The target is a phage integrase SAM-like domain-containing protein from Limosilactobacillus reuteri, possibly just one domain of it.

Target sequence: MVQVGKKRAIKFWKYYKEWYETYKYGDVRDVTYQRYILTGKQIKKLAPDLMLDKITRADIQKLINAYGQTHEKVTVRNFYRLLEAPIRDAVYEGWISRDPCYKIRITSQVRRKRNLRNG

The binder was an antibody Fv, starting from: VH: QVQLQESGAEVMKPGASVKISCKATGYILKMFDTEWMKQRPGGGLEYIGEIENNDGETYYNEKFKGKATFTADTSSNTAYMQLSSLTSEDSAVYYCARSGVGLAYWGQGTTLTVSS VL: DIELTQSPATLSVTPGDSVSLSCRASQSVDDNVHWYQQKSHEPPRLLIKYDSIPLSGIPSRFSGSGSGTDFTLSINSVETEDFGMYFCGQDDDYSHTFGGGTKLEIK

Co-folded model of the target and the binder:
């Protein structure tokens, strides 16, 4: 049965926390669950006022860019991967009308130091 | 099943301190936050604040800063609230709750009576 | 801080009546209003979260509605077990507040 979507006017970080407490608690190892906790805290820190029902591609890109100010590209990519499932679940439920994760670019202002001397 | 068991009722004198415990069963305390509420006679509910059980970070309603102190012991799966410098204004029922969107899981309440 | 004003303070009804309980926020709280029932000597029981989403096991006679600042809990055909206190609560942002409550009592 297709659920008639009612957009949910809640903060994105609140939705994210409810989502992992609902779907990941009890089903993943503690260390993986801690990654969800930390990711939720970063969403709250970087996008405290972002609303689930009004979330756009630009909002996701801004969040990724903000996280990339202080994290290397691989870390930013891993952060982004932890956003995808809850957003797709919200789209499936009709709480977001369009998938905001279209063509998101992984960006970072932090470069990984290369070990140029193996002596 | 999720349950929060608070410590028993307390009768205290003005100026004392009391520590209320909130033992979680049916879930791992450090995977959620604990929120604390006060309910005075006459029914009004006030939010005291919360503790993030995973790392011990706390948030206090301005009205309760210096009055309430939260801690959590993840090894015993128990959260605590200490109330200091008690006065008759502190006489109330105190609840802990597991955080969430809307508070679905509450302790049974701890009645505190402060009288001389 | 965001104040929640509930009205009426007391609502006296006969079982079978339908009632509406009001909760008004001093500023917009989006959909972040929750409704609780509390009986004597018990903790609050969450009935409705996010304005209109009932928790599992809540009788269908309970429903929530509202927008922005004005929220309503409706009880269709009140039953004897429904008498008690009803609170709204909001947790939009870090300003967590509760309304003063509405007592639903038998006429």
């Amino acid at each position: 049965m297709v659920q008639v979507g009612k957009k949910r006017a809640i903060k994105f970080w609140k939705y994210y926390k409810e989502w992992y407490e609902t779907y990941k608690y009890g089903d993943v190892r503690d260390v993986t669950y801690q990654r969800y906790i930390l990711t939720g805290k970063q969403i709250k820190k970087l996008a405290p006022d972002l609303m689930l029902d009004k979330i756009t591609r630009a909002d996701i890109q801004k969040l990724i860019n903000a996280y990339g100010q202080t994290h290397e590209k691989v870390t930013v990519r891993n952060f982004y991967r932890l956003l995808e499932a809850p957003i797709r679940d919200a789209v499936y439920e009709g709480w977001i009308s369009r998938d905001p994760c279209y063509k998101i670019r992984i960006t970072s202002q932090v470069r990984r130091k290369r070990n140029l001397r193996n002596g | 099943q999720v349950q929060l068991q608070e410590s028993g009722a307390e009768v205290m004198k003005p100026g004392a301190s009391v520590k209320i415990s909130c033992k979680a069963t049916g879930y791992i305390l450090k995977m959620f936050d604990t929120e604390w509420m006060k309910q005075r006679p006459g029914g009004g509910l006030e939010y005291i604040g919360e503790i993030e059980n995973n790392d011990g970070e706390t948030y206090y309603n301005e009205k309760f800063k210096g009055k309430a102190t939260f801690t959590a012991d993840t090894s015993s799966n128990t959260a605590y609230m200490q109330l200091s410098s008690l006065t008759s204004e502190d006489s109330a029922v105190y609840y802990c709750a597991r955080s969430g969107v809307g508070l679905a899981y509450w302790g049974q309440g701890t009645t505190l009576t402060v009288s001389s | 801080d965001i104040e929640l004003t509930q009205s009426p303070a007391t609502l006296s009804v006969t079982p079978g009546d339908s009632v509406s309980l009001s909760c008004r926020a001093s500023q917009s709280v989006d959909d972040n209003v929750h409704w609780y029932q509390q009986k004597s000597h018990e903790p609050p029981r969450l009935l409705i979260k996010y304005d209109s989403i009932p928790l599992s096991g809540i009788p269908s006679r309970f429903s929530g509605s509202g927008s922005g600042t004005d929220f309503t809990l409706s009880i269709n055909s009140v039953e004897t077990e429904d008498f008690g206190m009803y609170f709204c609560g909001q947790d939009d942002d870090y300003s967590h507040t509760f309304g003063g409550g509405t007592k639903l009592e038998i006429k």

The site combined a basic loop (Lys6 to Lys11), a loop bearing Tyr25, and helical surfaces running from Trp13 to Glu21 and from Asp30 to Lys44. Binder residues carry H: or L: for heavy or light chain, target residues have no prefix, and numbering is sequential along each chain. All structures and outcomes here were computed, not measured.

## Variant 1

L:Asp30Gly removed a CDR-L1 side chain that lay against Ala9 and Met51. Predicted affinity increased, and this became the current lead. The glycine only grazed Ala9, while L:Asn32 reached Ile10 and L:Asp91 lost its salt bridge to Lys14. Removing a carboxylate from nonpolar surroundings may have helped.

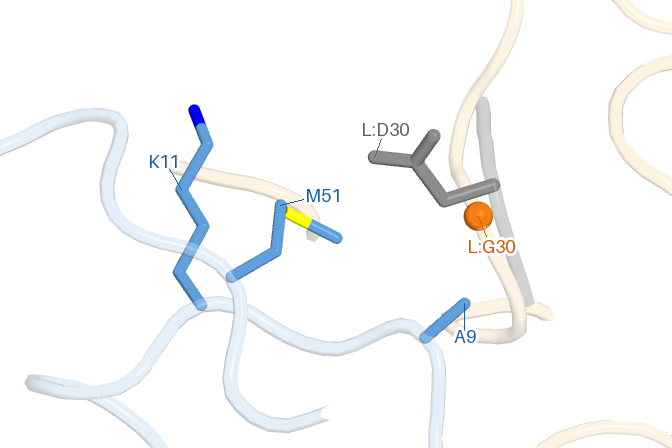
L:Asp30Gly near Ala9, Lys11 and Met51, with the old side chain gray, the new residue orange and target residues blue. Only one of the repeated predictions is pictured each time, with dashes for its possible hydrogen bonds; the discussion ignores those that don't recur across predictions.

## Variant 2

H:Val101Phe enlarged a CDR-H3 residue that touched Glu18. The modelled interaction was essentially unchanged, so the lead stayed. The ring reached Lys14 and Lys17 too, but L:Tyr50 lost a hydrogen bond to Glu18, perhaps offsetting the gain.

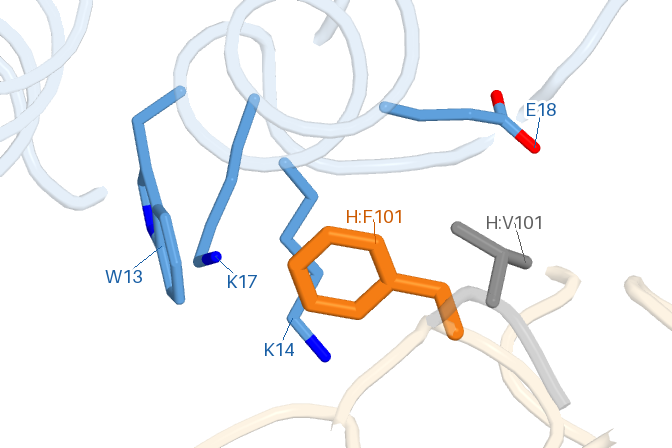
H:Val101Phe with Trp13, Lys14, Lys17 and Glu18.

## Variant 3

H:Ile28Phe/H:Phe32Lys changed two CDR-H1 residues resting on Tyr25; H:Phe32 also contacted Glu21. The pair was predicted to destabilize the complex greatly. Both replacements still met Tyr25, and the lysine hydrogen-bonded to the Glu21 backbone, but the L:Lys49 salt bridge to Glu18 disappeared. A flexible, charged chain probably covered Tyr25 less well than a ring.

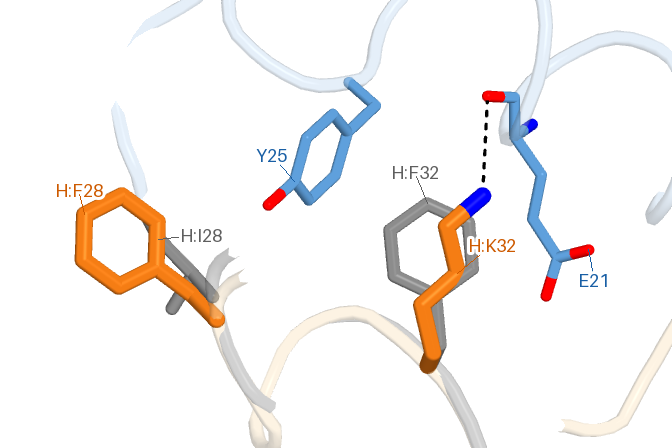
H:Ile28Phe/H:Phe32Lys beside Glu21 and Tyr25.

## Variant 4

H:Asp33Glu/L:Tyr50Lys altered the salt-bridge partner of Lys17 and a CDR-L2 tyrosine that contacted Arg8, Ile10 and Glu18. Predicted affinity fell sharply, and no reliable binding arrangement emerged. Lysine near Arg8 could be repelled, and glutamate might overshoot Lys17, but neither effect was isolated.

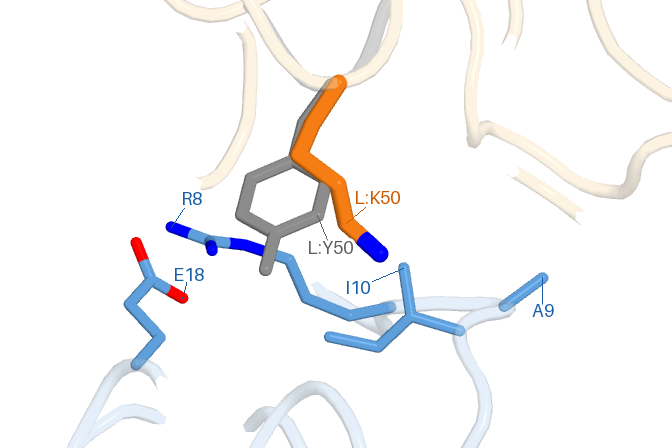
L:Tyr50Lys laid onto the earlier design's pose, with Arg8, Ala9, Ile10 and Glu18.

## Variant 5

L:Asp51Ala/L:Asp91Thr removed two acids, the first without a persistent target contact, the second hydrogen-bonded through its backbone to Lys14. The modelled interaction got weaker. That bond survived, but L:Lys49 lost its pairing with Glu18. Less negative charge facing a basic surface is a possible cause.

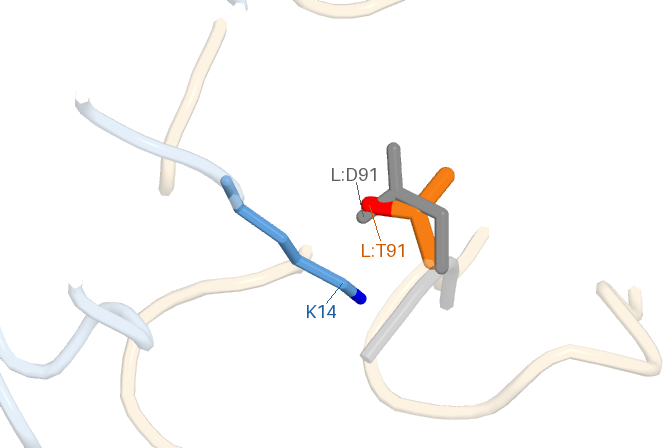
L:Asp91Thr next to Lys14.

## Variant 6

H:Tyr27Arg/H:Ser99Thr replaced a ring lying on Tyr25 and a CDR-H3 serine at the edge of Lys17 and Glu21. Predicted affinity decreased steeply. The threonine hydrogen-bonded to Glu21, but the arginine found no lasting partner, and H:Ile28 lost its backbone bond to Tyr25. The hold of CDR-H1 on Tyr25 seemed to have loosened.

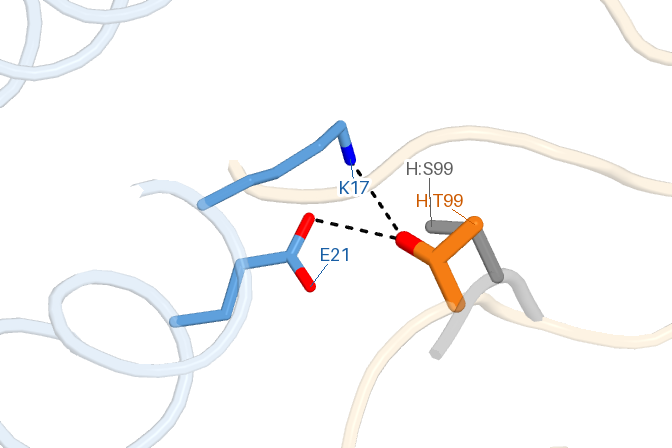
H:Ser99Thr near Lys17 and Glu21.

## Variant 7

L:Val29Leu lengthened a CDR-L1 residue that only brushed Ala9. It was predicted to destabilize the complex. Leucine skimmed Lys7, Arg8 and Ala9, while L:Asp31 lost its hydrogen bonds to the Ala9 backbone, suggesting that the extra bulk shifted the loop.

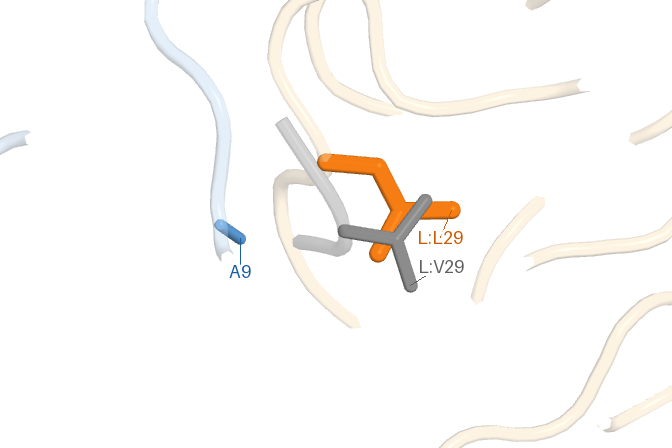
L:Val29Leu near Ala9, with the old binder laid onto the new pose.

## Variant 8

L:Asp91Leu/L:Asp92Glu changed CDR-L3 residues that made a backbone hydrogen bond to Lys14 and a salt bridge to Lys11, respectively. Predicted affinity held roughly level, and the lead was retained. Both interactions vanished, but L:Asp93 paired with Lys14, and H:Tyr59 and L:Tyr94 hydrogen-bonded to Lys44. Other polar groups apparently compensated.

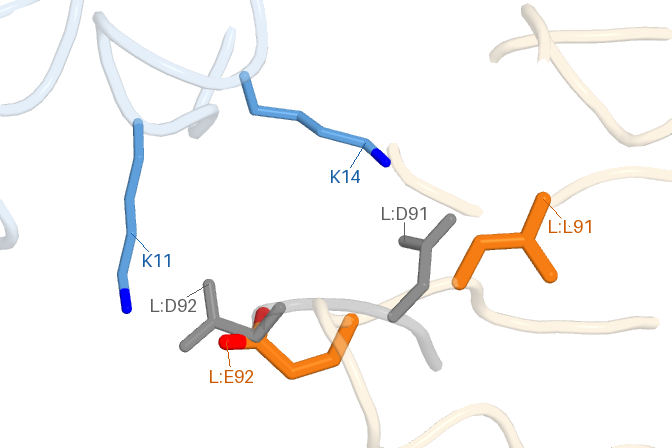
L:Asp91Leu/L:Asp92Glu with Lys11 and Lys14.

## Variant 9

H:Phe32Lys, now alone, replaced the ring that lay against Glu21 and Tyr25. The modelled interaction weakened. Lysine again touched Tyr25 and bonded to the Glu21 backbone, but formed no salt bridge, so its charge probably brought little in return for the lost ring. The larger drop in variant 3 suggested that H:Ile28Phe had added its own penalty.

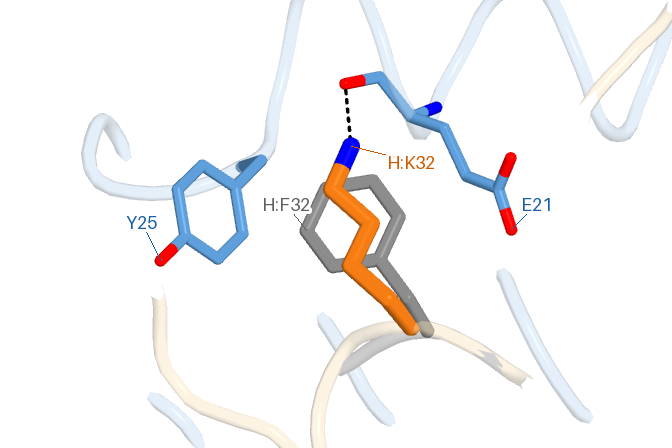
H:Phe32Lys beside Glu21 and Tyr25.

## Variant 10

H:Met31Glu/L:Gly30Trp replaced a methionine nestled against Tyr25, Asp30 and Tyr33, and the glycine near Ala9. The combination was predicted to destabilize the complex severely, and its placement on the target was uncertain. Glutamate would bring a like charge near Asp30, and tryptophan might crowd the light-chain loop; either could have been responsible.

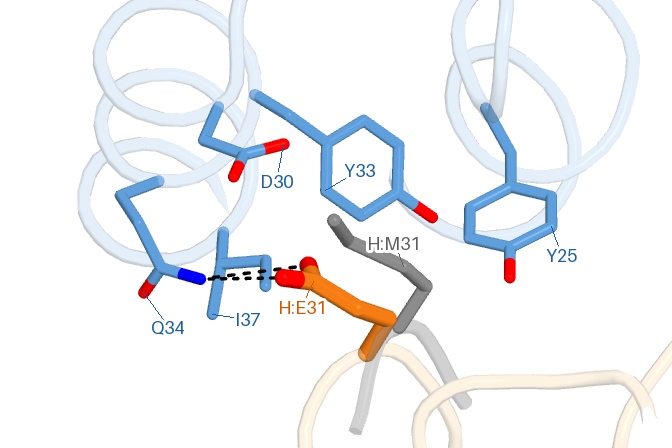
H:Met31Glu with Tyr25, Asp30, Tyr33, Gln34 and Ile37.

## Variant 11

H:Met31Phe/L:Asn32Ser changed the same methionine, along with the CDR-L1 asparagine touching Ile10. Predicted affinity rose, and both substitutions entered the current lead. Phenylalanine kept contact with Tyr25, Asp30 and Tyr33, while serine only skimmed Ala9 and Ile10. H:Glu52 and L:Tyr94 gained polar bonds to Lys44. A ring plausibly suited the two tyrosines, though the substitutions were not tested separately.

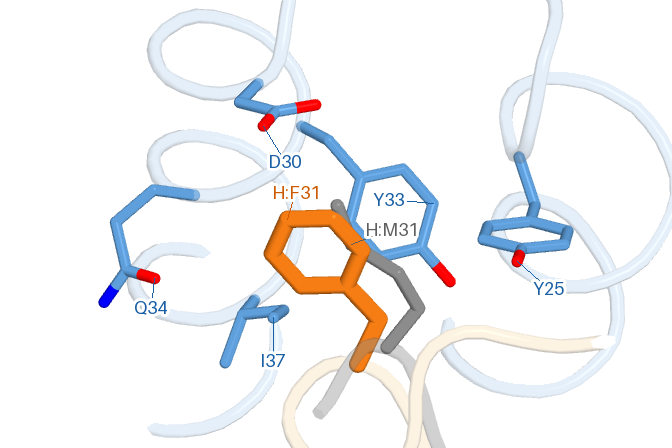
H:Met31Phe with Tyr25, Asp30, Tyr33, Gln34 and Ile37.

## Variant 12

H:Asn54Phe/L:Ser32Leu replaced a CDR-H2 asparagine that hydrogen-bonded to Gln34 and touched Ile37, plus the serine near Ala9 and Ile10. The modelled interaction got stronger, and the pair was carried forward. H:Phe54 covered Gln34, Ile37 and Leu38, H:Phe31 extended to Gln34 and Ile37, and H:Glu57 paired with Lys41. The leucine made little contact, and L:Asp31 lost its bonds to Ala9. Burial of the hydrophobic helix face seemed the likelier source of the gain.

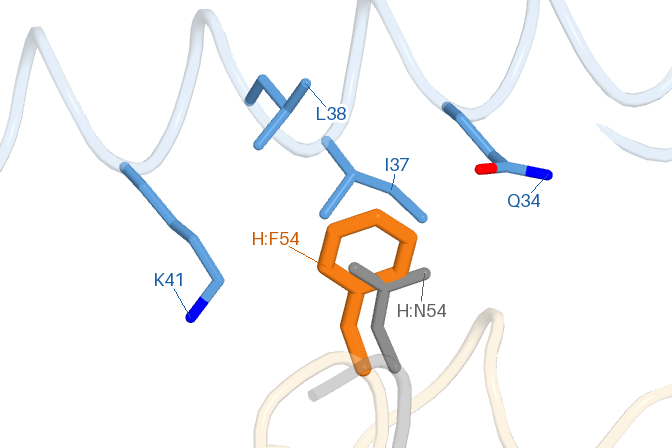
H:Asn54Phe with Gln34, Ile37, Leu38 and Lys41.

## Variant 13

H:Val101Phe/L:Asp92Phe put rings in place of a valine now touching Ile10 and Glu18 and an aspartate whose backbone bonded to Lys14. Predicted affinity hardly moved, leaving the lead in place. H:Phe101 met Lys14, Lys17 and Glu18, and L:Phe92 met Lys11 and Met51. These gains may have been balanced by the loss of H:Tyr27 packing and of the L:Asp31 salt bridge to Arg8.

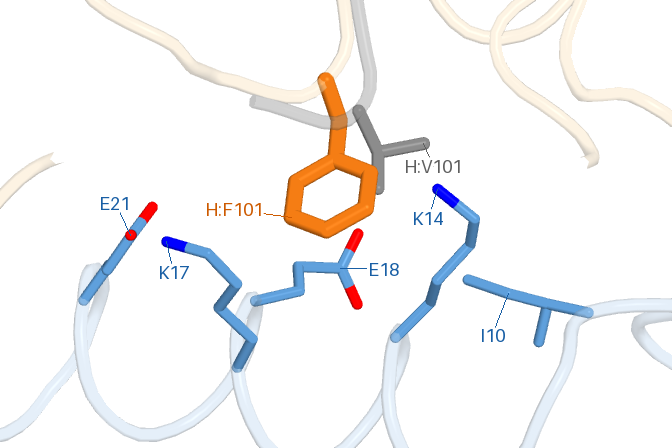
H:Val101Phe with Ile10, Lys14, Lys17, Glu18 and Glu21.

## Variant 14

H:Tyr27Glu/H:Phe31Leu removed two CDR-H1 rings that met Tyr25, the second also spanning Asp30, Tyr33, Gln34 and Ile37. The modelled interaction became much weaker. Glutamate still touched Tyr25, but leucine reached only Tyr33, and H:Ile28 and H:Phe32 lost their hold on Tyr25. The aromatic cluster appeared to work as a unit.

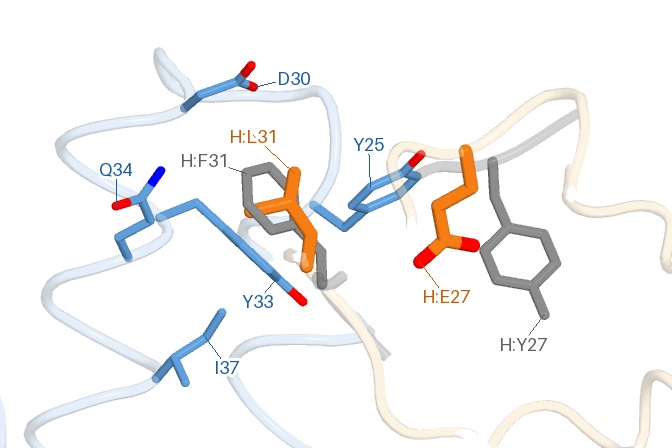
H:Tyr27Glu/H:Phe31Leu with Tyr25, Asp30, Tyr33, Gln34 and Ile37.

## Variant 15

L:Asp31Thr neutralized a CDR-L1 residue that touched Lys6 and formed a salt bridge with Arg8. No clear change in stability was predicted, and the lead stood. Threonine grazed Lys6 and Ala9, and L:Tyr50 gained contact with Ile10. The salt bridge apparently contributed little, as is common for solvent-exposed pairs.

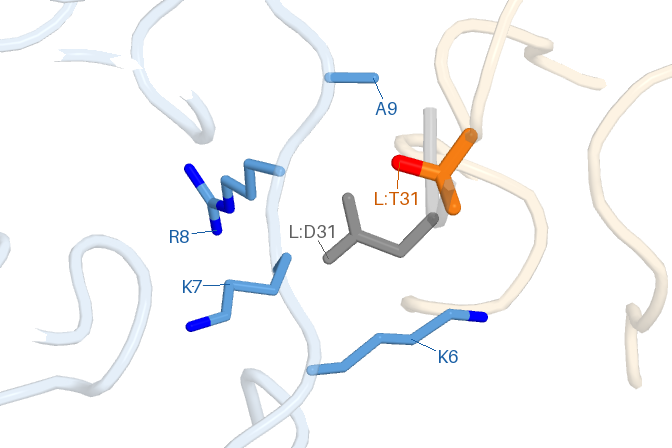
L:Asp31Thr near Lys6, Lys7, Arg8 and Ala9.

## Variant 16

H:Val101Phe/L:Leu32Ser enlarged the valine against Ile10 and Glu18 and reverted the leucine that brushed Ala9 and Ile10. Predicted affinity was about the same, so neither was kept. The ring lay on Trp13, Lys14 and Lys17, while L:Asp31 traded Arg8 for its former bonds to Ala9. Since H:Val101Phe had been neutral earlier, this suggested that H:Phe54 mattered more than L:Leu32 in variant 12.

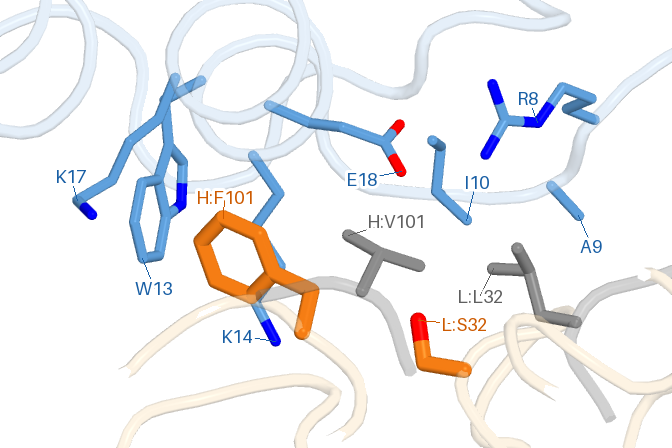
H:Val101Phe/L:Leu32Ser with Arg8, Ala9, Ile10, Trp13, Lys14, Lys17 and Glu18.

## The resulting design

Variant 12 was the best overall, carrying H:Met31Phe/H:Asn54Phe/L:Asp30Gly/L:Asn32Leu. Its predicted affinity was far above that of the starting antibody, and its interface was modelled with confidence.

Final sequence: VH: QVQLQESGAEVMKPGASVKISCKATGYILKFFDTEWMKQRPGGGLEYIGEIENFDGETYYNEKFKGKATFTADTSSNTAYMQLSSLTSEDSAVYYCARSGVGLAYWGQGTTLTVSS VL: DIELTQSPATLSVTPGDSVSLSCRASQSVGDLVHWYQQKSHEPPRLLIKYDSIPLSGIPSRFSGSGSGTDFTLSINSVETEDFGMYFCGQDDDYSHTFGGGTKLEIK

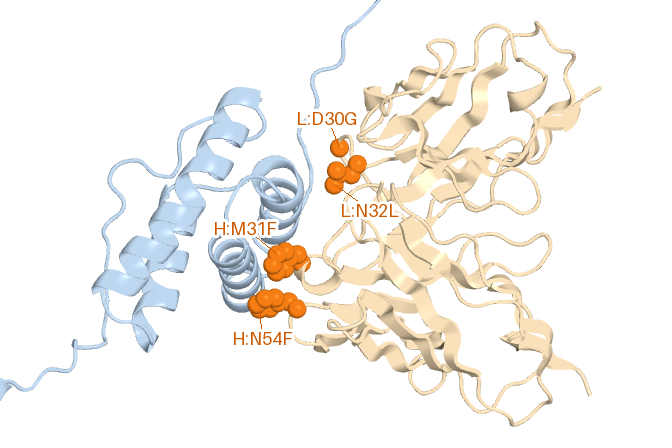
The final complex, with the target pale blue, the binder pale orange and side chains that differ from the start as orange spheres.

## What the target favors

The predictions favored aromatic coverage of Tyr25 and the helix face bearing Tyr33, Ile37 and Leu38. H:Tyr27, H:Phe31, H:Phe32 and H:Phe54 provided it, supported by the backbone bond from H:Ile28. Every variant that placed a charge at H:27, H:31 or H:32 had lower predicted affinity, though only H:Phe32Lys was tested alone.

Around this core, the best model paired H:Asp33 with Lys17, CDR-H2 acids with Lys41 and Lys44, and L:Lys49 and L:Tyr50 with Glu18. Light-chain acids faced the basic loop. Some, such as L:Asp31, were individually dispensable, but removing L:Asp51 and L:Asp91 together was predicted to cost affinity.

Near Ala9 the predictions favored compact residues, valine at L:29 and glycine at L:30. Extra aromatic bulk at H:101 brought no predicted benefit, suggesting that added rings belong on the hydrophobic helix face rather than among the charged side chains of Lys14, Lys17 and Glu18.